The target is the DUF1540 domain-containing protein from Mobiluncus.

Target sequence: MSTQPVVSDCAVSDCSYNHDGCQATAMTMGTKGCSTFIALPEVGGLGKQAAVGACQKSDCSFNEHLECQASAVKVGGKTGECLTYHQAA

Starting minibinder: GPDRAFARLVEVLRLAKRAVKGMPSVPPVLEELIRALEEVVEEARTSPEARRRVGEMDPIQIVSHQANRIAERRPSSARELFRAHRRLLRAVHQ

The two are predicted to dock like this:
């Protein structure tokens, strides 16, 4: 069983991987928002909830060596931003 | 523009190949990712339509998309692929 967090919600409605949730195999969170986002006419993914594969937001308290330690991640609709992000002290 | 986006993708591929050459052991799925990226670059070199598509994306988006397509074909290798993908992200991020 994988210990990677899942993408529990994604509000980016025009992403090819988002059809009732992110269905990429793994989502990569970039410094400026989700880097797995793609707007192509064809549907992406195979109907399985995405795991968080990597996160470049190294100042997030959940980030350990580009691996997210949160239980789940929610992606916002404005910039594909991580709504789970918490700046470390 | 599309030419600057293409140049950035070529540079990302160059850095990825250099990082792979520095690895003591290269997973086959990572070699497959590199080959997939090489194919994207070559198609964009010779096709105006492919060049336009590349111009609409950040190189990291292209890498993530290609990695996900490979993982869909090889689900048992997905964990290893995305572990290697994280190593590439560290190498490309300066």
């Amino acid at each position: 069983m994988s210990t990677q967090p899942v993408v529990s919600d994604c509000a980016v409605s025009d992403c090819s991987y988002n059809h009732d949730g992110c269905q990429a195999t793994a989502m990569t969170m970039g410094t400026k928002g989700c880097s797995t986002f793609i707007a192509l006419p064809e549907v992406g993914g195979l109907g399985k909830q995405a795991a968080v594969g990597a996160c470049q937001k190294s100042d997030c308290s959940f980030n350990e060596h580009l691996e997210c330690q949160a239980s789940a991640v929610k992606v916002g609709g404005k910039t594909g931003e991580c709504l789970t992000y918490h700046q470390a002290a | 523009g599309p030419d600057r986006a293409f140049a950035r993708l070529v540079e990302v591929l160059r850095l990825a190949k250099r990082a792979v050459k520095g690895m003591p052991s290269v997973p086959p799925v990572l070699e497959e990712l590199i080959r997939a990226l090489e194919e994207v670059v070559e198609e964009a070199r010779t096709s105006p339509e492919a060049r336009r598509r590349v111009g609409e994306m950040d190189p990291i988006q292209i890498v993530s998309h290609q990695a996900n397509r490979i993982a869909e074909r090889r689900p048992s290798s997905a964990r290893e692929l995305f572990r290697a993908h994280r190593r590439l992200l560290r190498a490309v991020h300066q």

All structures and binding effects here are predictions from computer-modelled interfaces, not measurements.

Variant 1 makes the replacements Q61M in helix 4 and R79L in helix 5 of the binder, and is predicted to bind worse than the starting design, which remains the incumbent. Q61 rests against target S35 and hydrogen-bonds to the backbone of target F37, while R79 only brushes target M1 and S2. The variant cannot be placed reliably on the target. Methionine lacks the amide for that backbone bond, a plausible cost, though R79L may also contribute.

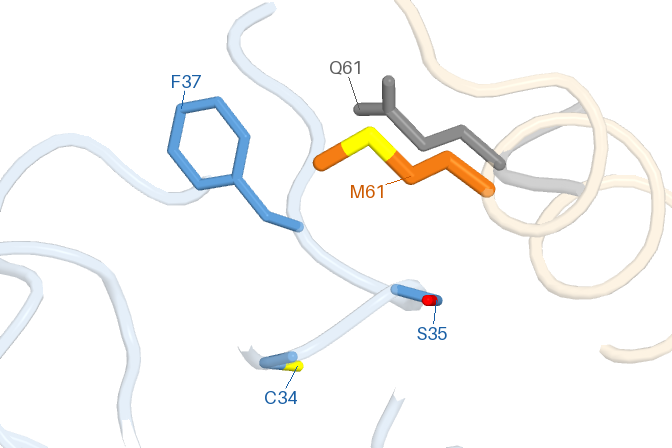
Q61M near target C34, S35 and F37, with the old side chain in gray, the new one in orange and target residues in blue. Each close-up shows one of several predicted models, with close polar atoms joined by dashes; only those that persist from model to model count as bonds in the text.

Variant 2 combines S64L in helix 4 with L89A and R90E in helix 5, and predicted affinity falls. In the incumbent, S64 hydrogen-bonds to target T36, L89 makes only glancing contact, and R90 bonds to the backbone of target H65 while leaning on target L66. No dependable binding arrangement emerges afterward. Exchanging a small hydroxyl side chain for bulky leucine could remove a bond and crowd the site, but the three effects cannot be separated.

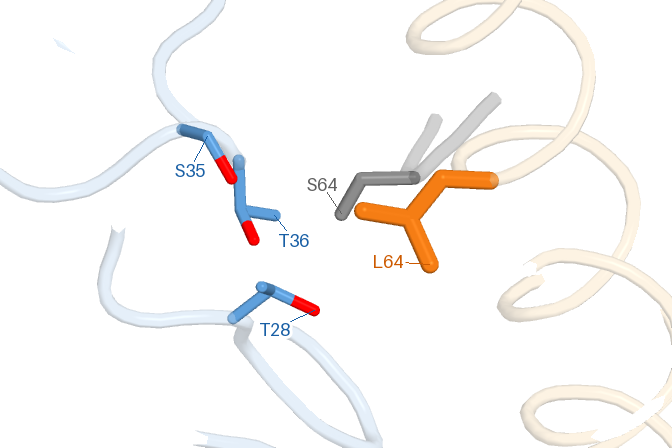
S64L beside target T28, S35 and T36.

Variant 3, with Q61N and A71H in helix 4, is predicted to bind worse and is dropped. Its position on the target is uncertain, so only the old contacts offer clues. Asparagine keeps the amide of Q61 but is one carbon shorter and may not reach the backbone of target F37. Histidine may also be too large where A71 sits against target T25.

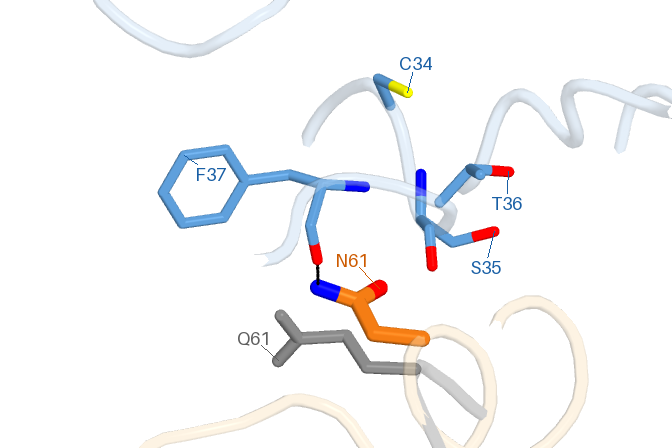
Q61N with target C34, S35, T36 and F37.

Variant 4 pairs H65R in helix 4 with L89Y, which together are predicted to diminish binding. Binder H65 hydrogen-bonds to target Y17 and lies against target I38, while L89 grazes target T28, A54, Q56 and L66. The variant yields no trustworthy complex. Both new side chains are larger, so crowding at either site is a possible cause.

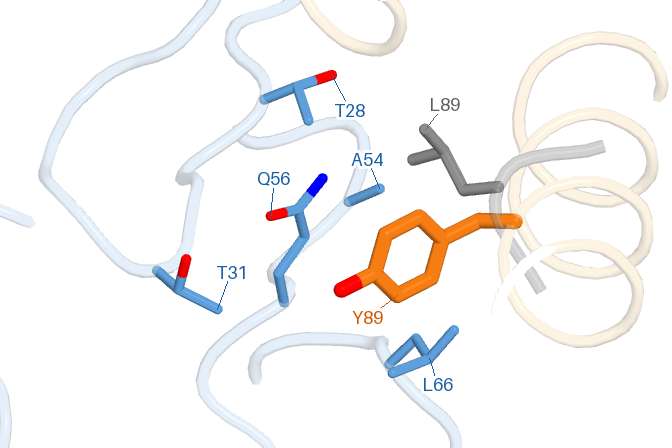
L89Y among target T28, A54, Q56 and L66.

Variant 5 carries R90L and H93N, both in helix 5. Predicted affinity rises, and it becomes the incumbent. L90 gives up the arginine's bond to the backbone of target H65 but stays against target L66, a natural hydrophobic partner. Where H93 hardly reaches target Q56, N93 forms a hydrogen bond with it, and binder I60 also settles against target S35. The new pairing of amides may explain the gain, although neither replacement is tested alone.

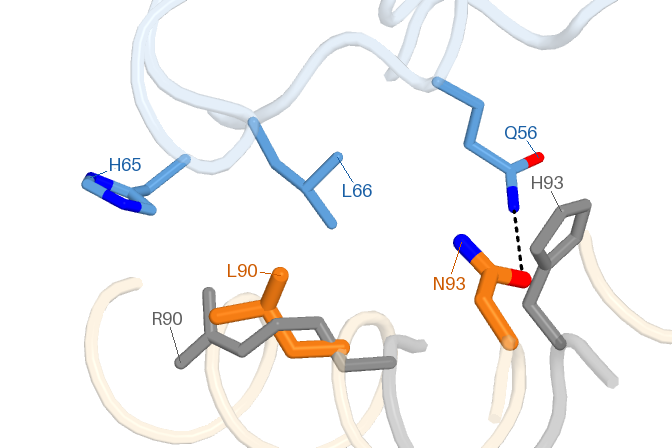
R90L and H93N with target Q56, H65 and L66.

Variant 6 introduces G22A in helix 1 along with H65N and R79E. It is predicted to bind better, and all three replacements are carried forward. N65 preserves the histidine's bond to target Y17 and its contact with target I38, using a smaller side chain. R79 has no consistent contact in the preceding incumbent, whereas E79 just reaches target M1. Position 22 stays off the interface, though alanine may steady its helix. The contacts change too little to explain the improvement.

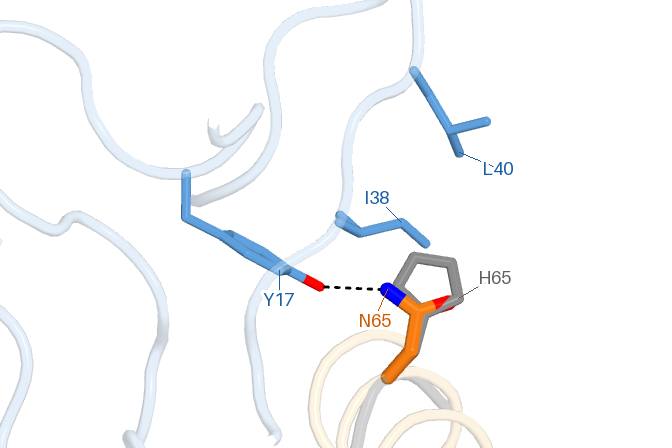
H65N next to target Y17, I38 and L40.

Variant 7 places E11R and K21R in helix 1, and predicted affinity falls sharply. Neither position engages the target before or after, yet binder N65 loses its hydrogen bond to target Y17. An indirect effect of altered charge or helix packing is conceivable, but the contacts do not show how it would arise.

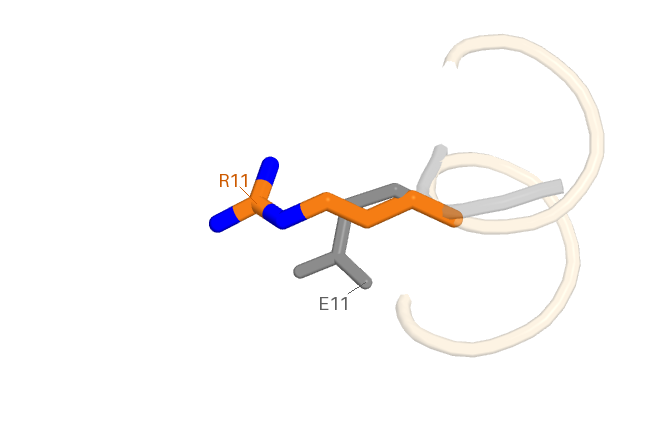
E11R, with no target residue near enough to draw.

Variant 8 couples E11R with V20A, also in helix 1, and is predicted to bind worse than the incumbent. Both positions remain without lasting target contacts, so the interface offers no explanation. Trimming valine to alanine might loosen the binder's own packing.

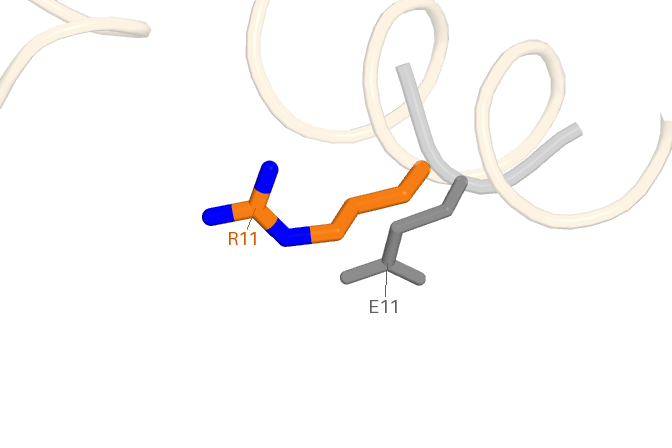
E11R on the binder, with no target residue within drawing range.

Variant 9 makes E79R and L89V, a pair predicted to diminish binding greatly. E79 only skims target M1, and L89 sits loosely by target T28, A54, Q56 and L66. With the charge at 79 reversed and the side chain at 89 shortened, no reliable complex is found. Such light contacts hardly account for so large a loss, though valine's weaker preference for helices could play a part.

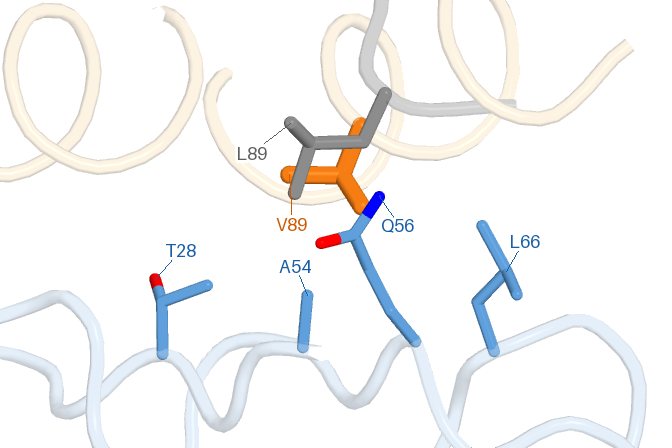
L89V facing target T28, A54, Q56 and L66.

Variant 10 brings together S64H, E79Y and, in helix 5, H85N. It is predicted to bind far worse. In the incumbent, S64 both touches and hydrogen-bonds to target T36, H85 rests on target T28, and E79 brushes target M1. The new contacts cannot be read with confidence. As with leucine earlier, histidine may be too bulky for position 64, but the other two replacements could share the blame.

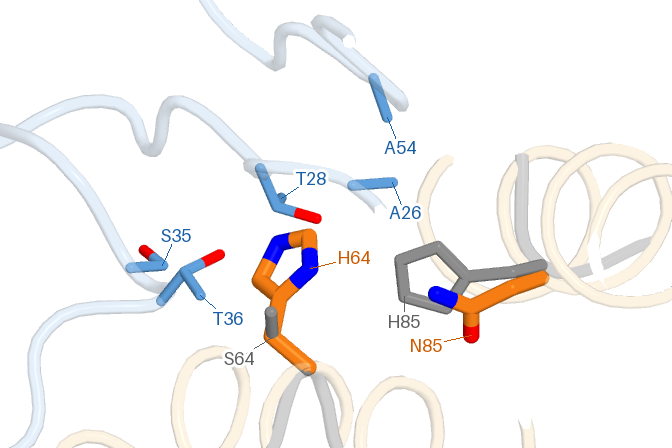
S64H and H85N, overlaid on the earlier design's pose, near target A26, T28, S35 and T36.

With R69K in helix 4 and R86Y in helix 5, variant 11 sees predicted affinity fall steeply. R69 only grazes target L40 and E42. R86, however, forms a salt bridge with target E67, bonds to the backbone of target G53 and lies along target G53, A54, L66 and E67. The variant has no well-defined placement. Tyrosine cannot supply the positive charge, which makes R86Y the likelier cause, although it is not isolated.

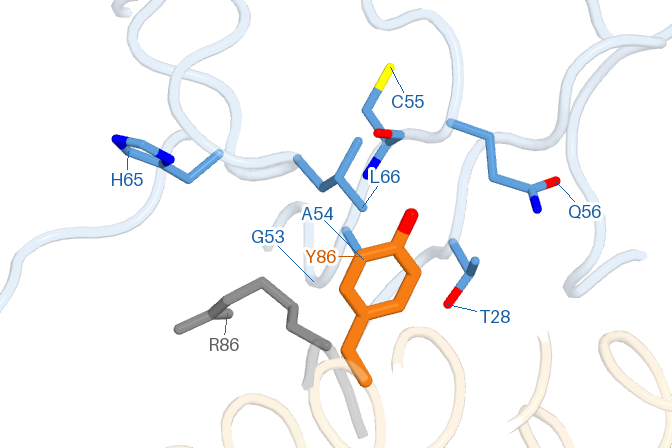
R86Y near target G53, A54, H65 and L66.

Variant 12 makes V63M in helix 4 together with H85Q. The pair is predicted to boost binding strongly, giving a new incumbent. H85 merely rests on target T28, whereas Q85 hydrogen-bonds to it, and a flexible amide is a good match for a threonine. Elsewhere, binder I60 gains contact with target Q56, and E79 bonds to the backbone of target M1. Position 63 has no steady contact as either residue, but methionine could help by adjusting how the binder's helices sit.

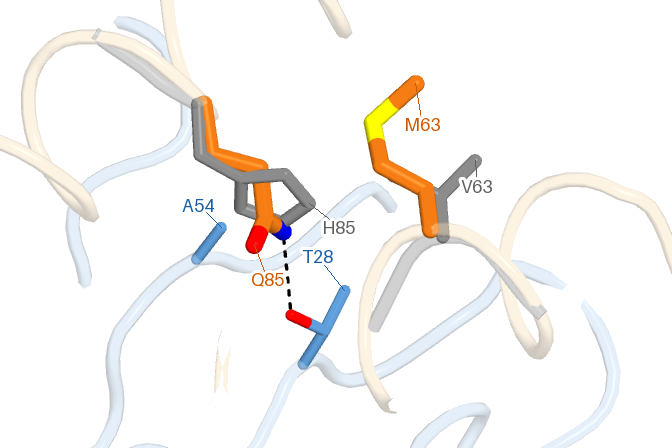
H85Q and V63M with target T28 and A54.

Variant 13 contains N65G, R69V and L90Y, and is predicted to bind much worse. Glycine loses both the bond to target Y17 and the contact with target I38, and V69 loses the arginine's light touch on target L40. Y90 still meets target L66, while binder E79 no longer nestles against target M1. Removing the side chain at 65 seems the clearest liability, especially as glycine also tends to destabilize helices, but the three changes come together.

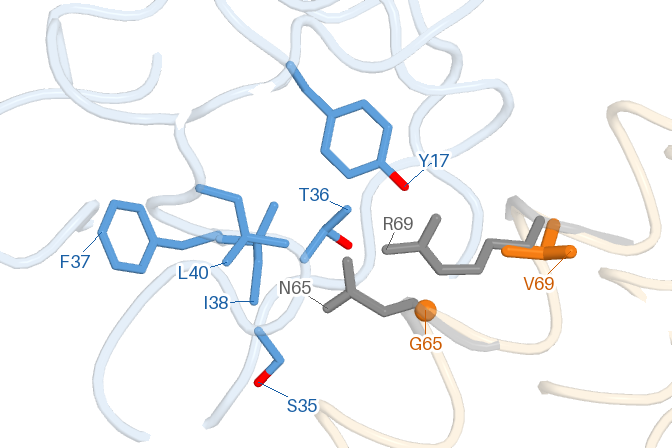
N65G and R69V near target Y17, I38 and L40.

In variant 14, E11R, S64H and E79R are predicted to diminish binding severely. E11 is off the interface, but S64 bonds to target T36, and E79 touches target M1 and bonds to its backbone. No credible arrangement is obtained for the variant. Crowding at 64 and charge reversal at 79 both fit the earlier results, without either being established.

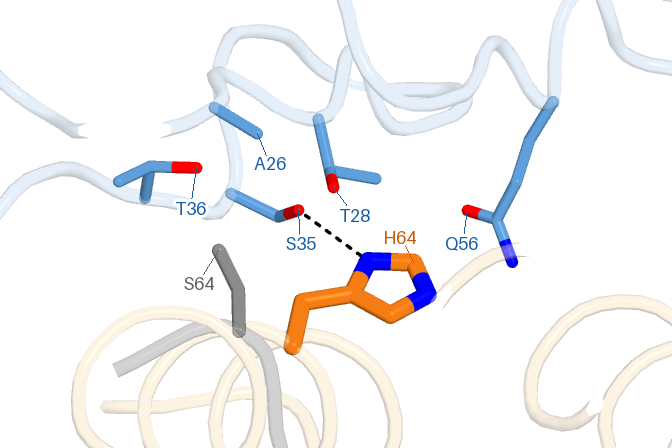
S64H amid target T28, S35, T36 and Q56.

Variant 15 joins E11R to L90R. Predicted affinity is essentially unchanged, and the incumbent stays. R90 keeps the leucine's contact with target L66 and recovers the bond to the backbone of target H65, while E79 adds a bond to the backbone of target S2. Extra hydrogen bonds need not pay, perhaps because polar groups must shed water to form them. R11 still makes no steady contact, and its tolerance here cautions against blaming it alone for earlier losses.

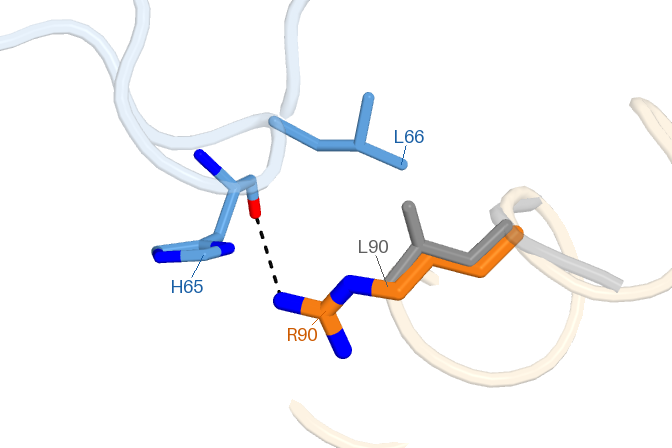
L90R beside target H65 and L66.

Variant 16 has I70V in helix 4 and Q85H, and is predicted to bind worse. Histidine returns to simply touching target T28, without the glutamine's hydrogen bond. E79 loses its bond to the backbone of target M1, although L89 gains contact with target L66. Because M63 is still present, this supports a role for Q85 in the earlier gain. I70V, which is off the interface, could nonetheless act indirectly.

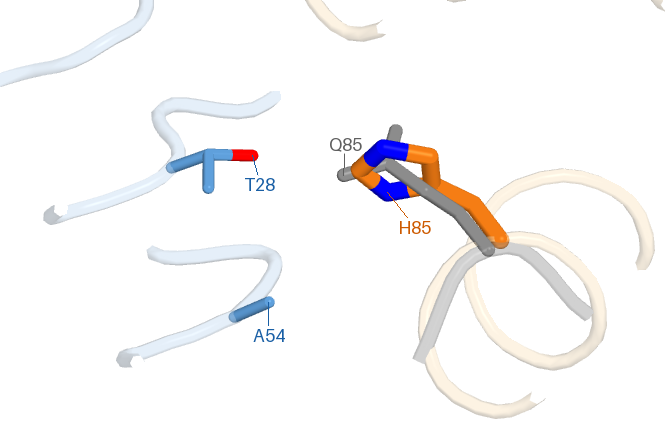
Q85H next to target T28 and A54.

Variant 17 combines R74N, in a binder loop, with L90R. It is predicted to bind about as well as the incumbent and is not adopted. Neither residue at 74 holds a target contact. R90 again lies on target L66 and bonds to the backbone of target H65, while R86 loses its close fit against target G53. Leucine and arginine appear roughly interchangeable at 90, which hints that H93N matters more in variant 5.

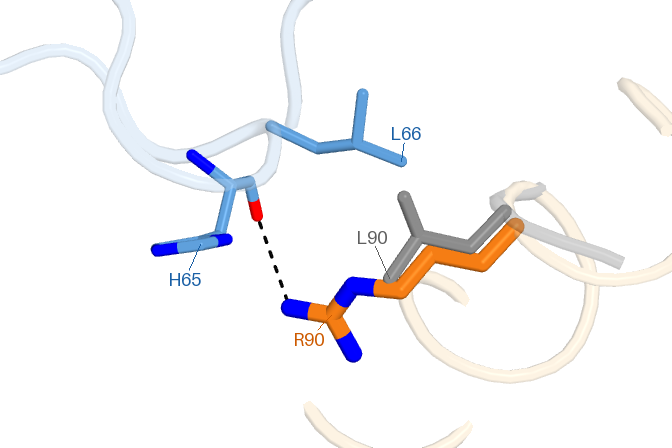
L90R with target H65 and L66.

Variant 18 makes F82I and R86K in helix 5, and predicted affinity falls a long way. F82 spans target M1, T25 and A26, whereas the smaller I82 reaches only A26. K86 retains the salt bridge to target E67 and the backbone bond to target G53, but loses target L66. Binder N65 also loses its bond to target Y17, and E79 its hold on target M1. These conservative replacements apparently preserve charge and hydrophobicity without preserving fit, though their shares are unknown.

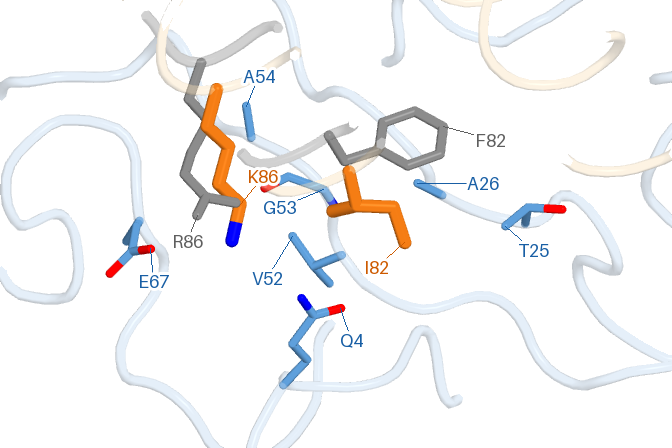
R86K and F82I with target T25, A26, G53, A54 and E67.

The best design overall is variant 12, which carries G22A, V63M, H65N, R79E, H85Q, R90L and H93N. It is predicted to bind far better than the starting design, and its interface is modelled with confidence.

Final sequence: GPDRAFARLVEVLRLAKRAVKAMPSVPPVLEELIRALEEVVEEARTSPEARRRVGEMDPIQIMSNQANRIAERRPSSAEELFRAQRRLLLAVNQ

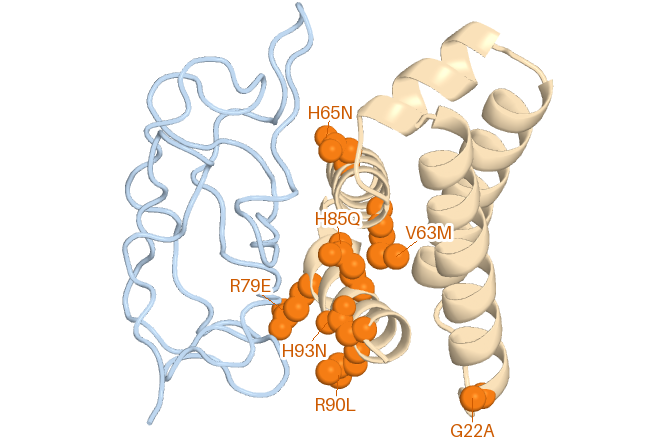
The whole final complex, with the target in pale blue, the binder in pale orange and side chains that differ from the start as orange spheres.

The predictions favor a binder that lays helices 4 and 5 across the target's loops and meets their backbone and polar side chains with hydrogen bonds. On helix 4, that means glutamine at 61 for the backbone of target F37, a small hydroxyl side chain at 64 for target T36, and a compact polar residue such as asparagine at 65 for target Y17 and I38. A small residue at 71 fits against target T25, and I60 rests on target Q56. N68 bonds to the target backbone at T25 and A26, and E72 at G45, though neither is varied.

On helix 5, the favored residues are glutamate at 79 for target M1, a broad aromatic ring at 82 over target M1, T25 and A26, and amides at 85 and 93 for target T28 and Q56. Arginine at 86 combines a salt bridge to target E67 with backbone bonding and close packing. Position 90 accepts either leucine or arginine against target L66.

The predictions disfavor bulk at 64, glycine at 65, a return to arginine at 79, and departures from Q61, F82, R86 or L89, although each warning rests on variants with several replacements. They also suggest that changes away from the interface are not automatically harmless, and that an added hydrogen bond does not guarantee higher predicted affinity.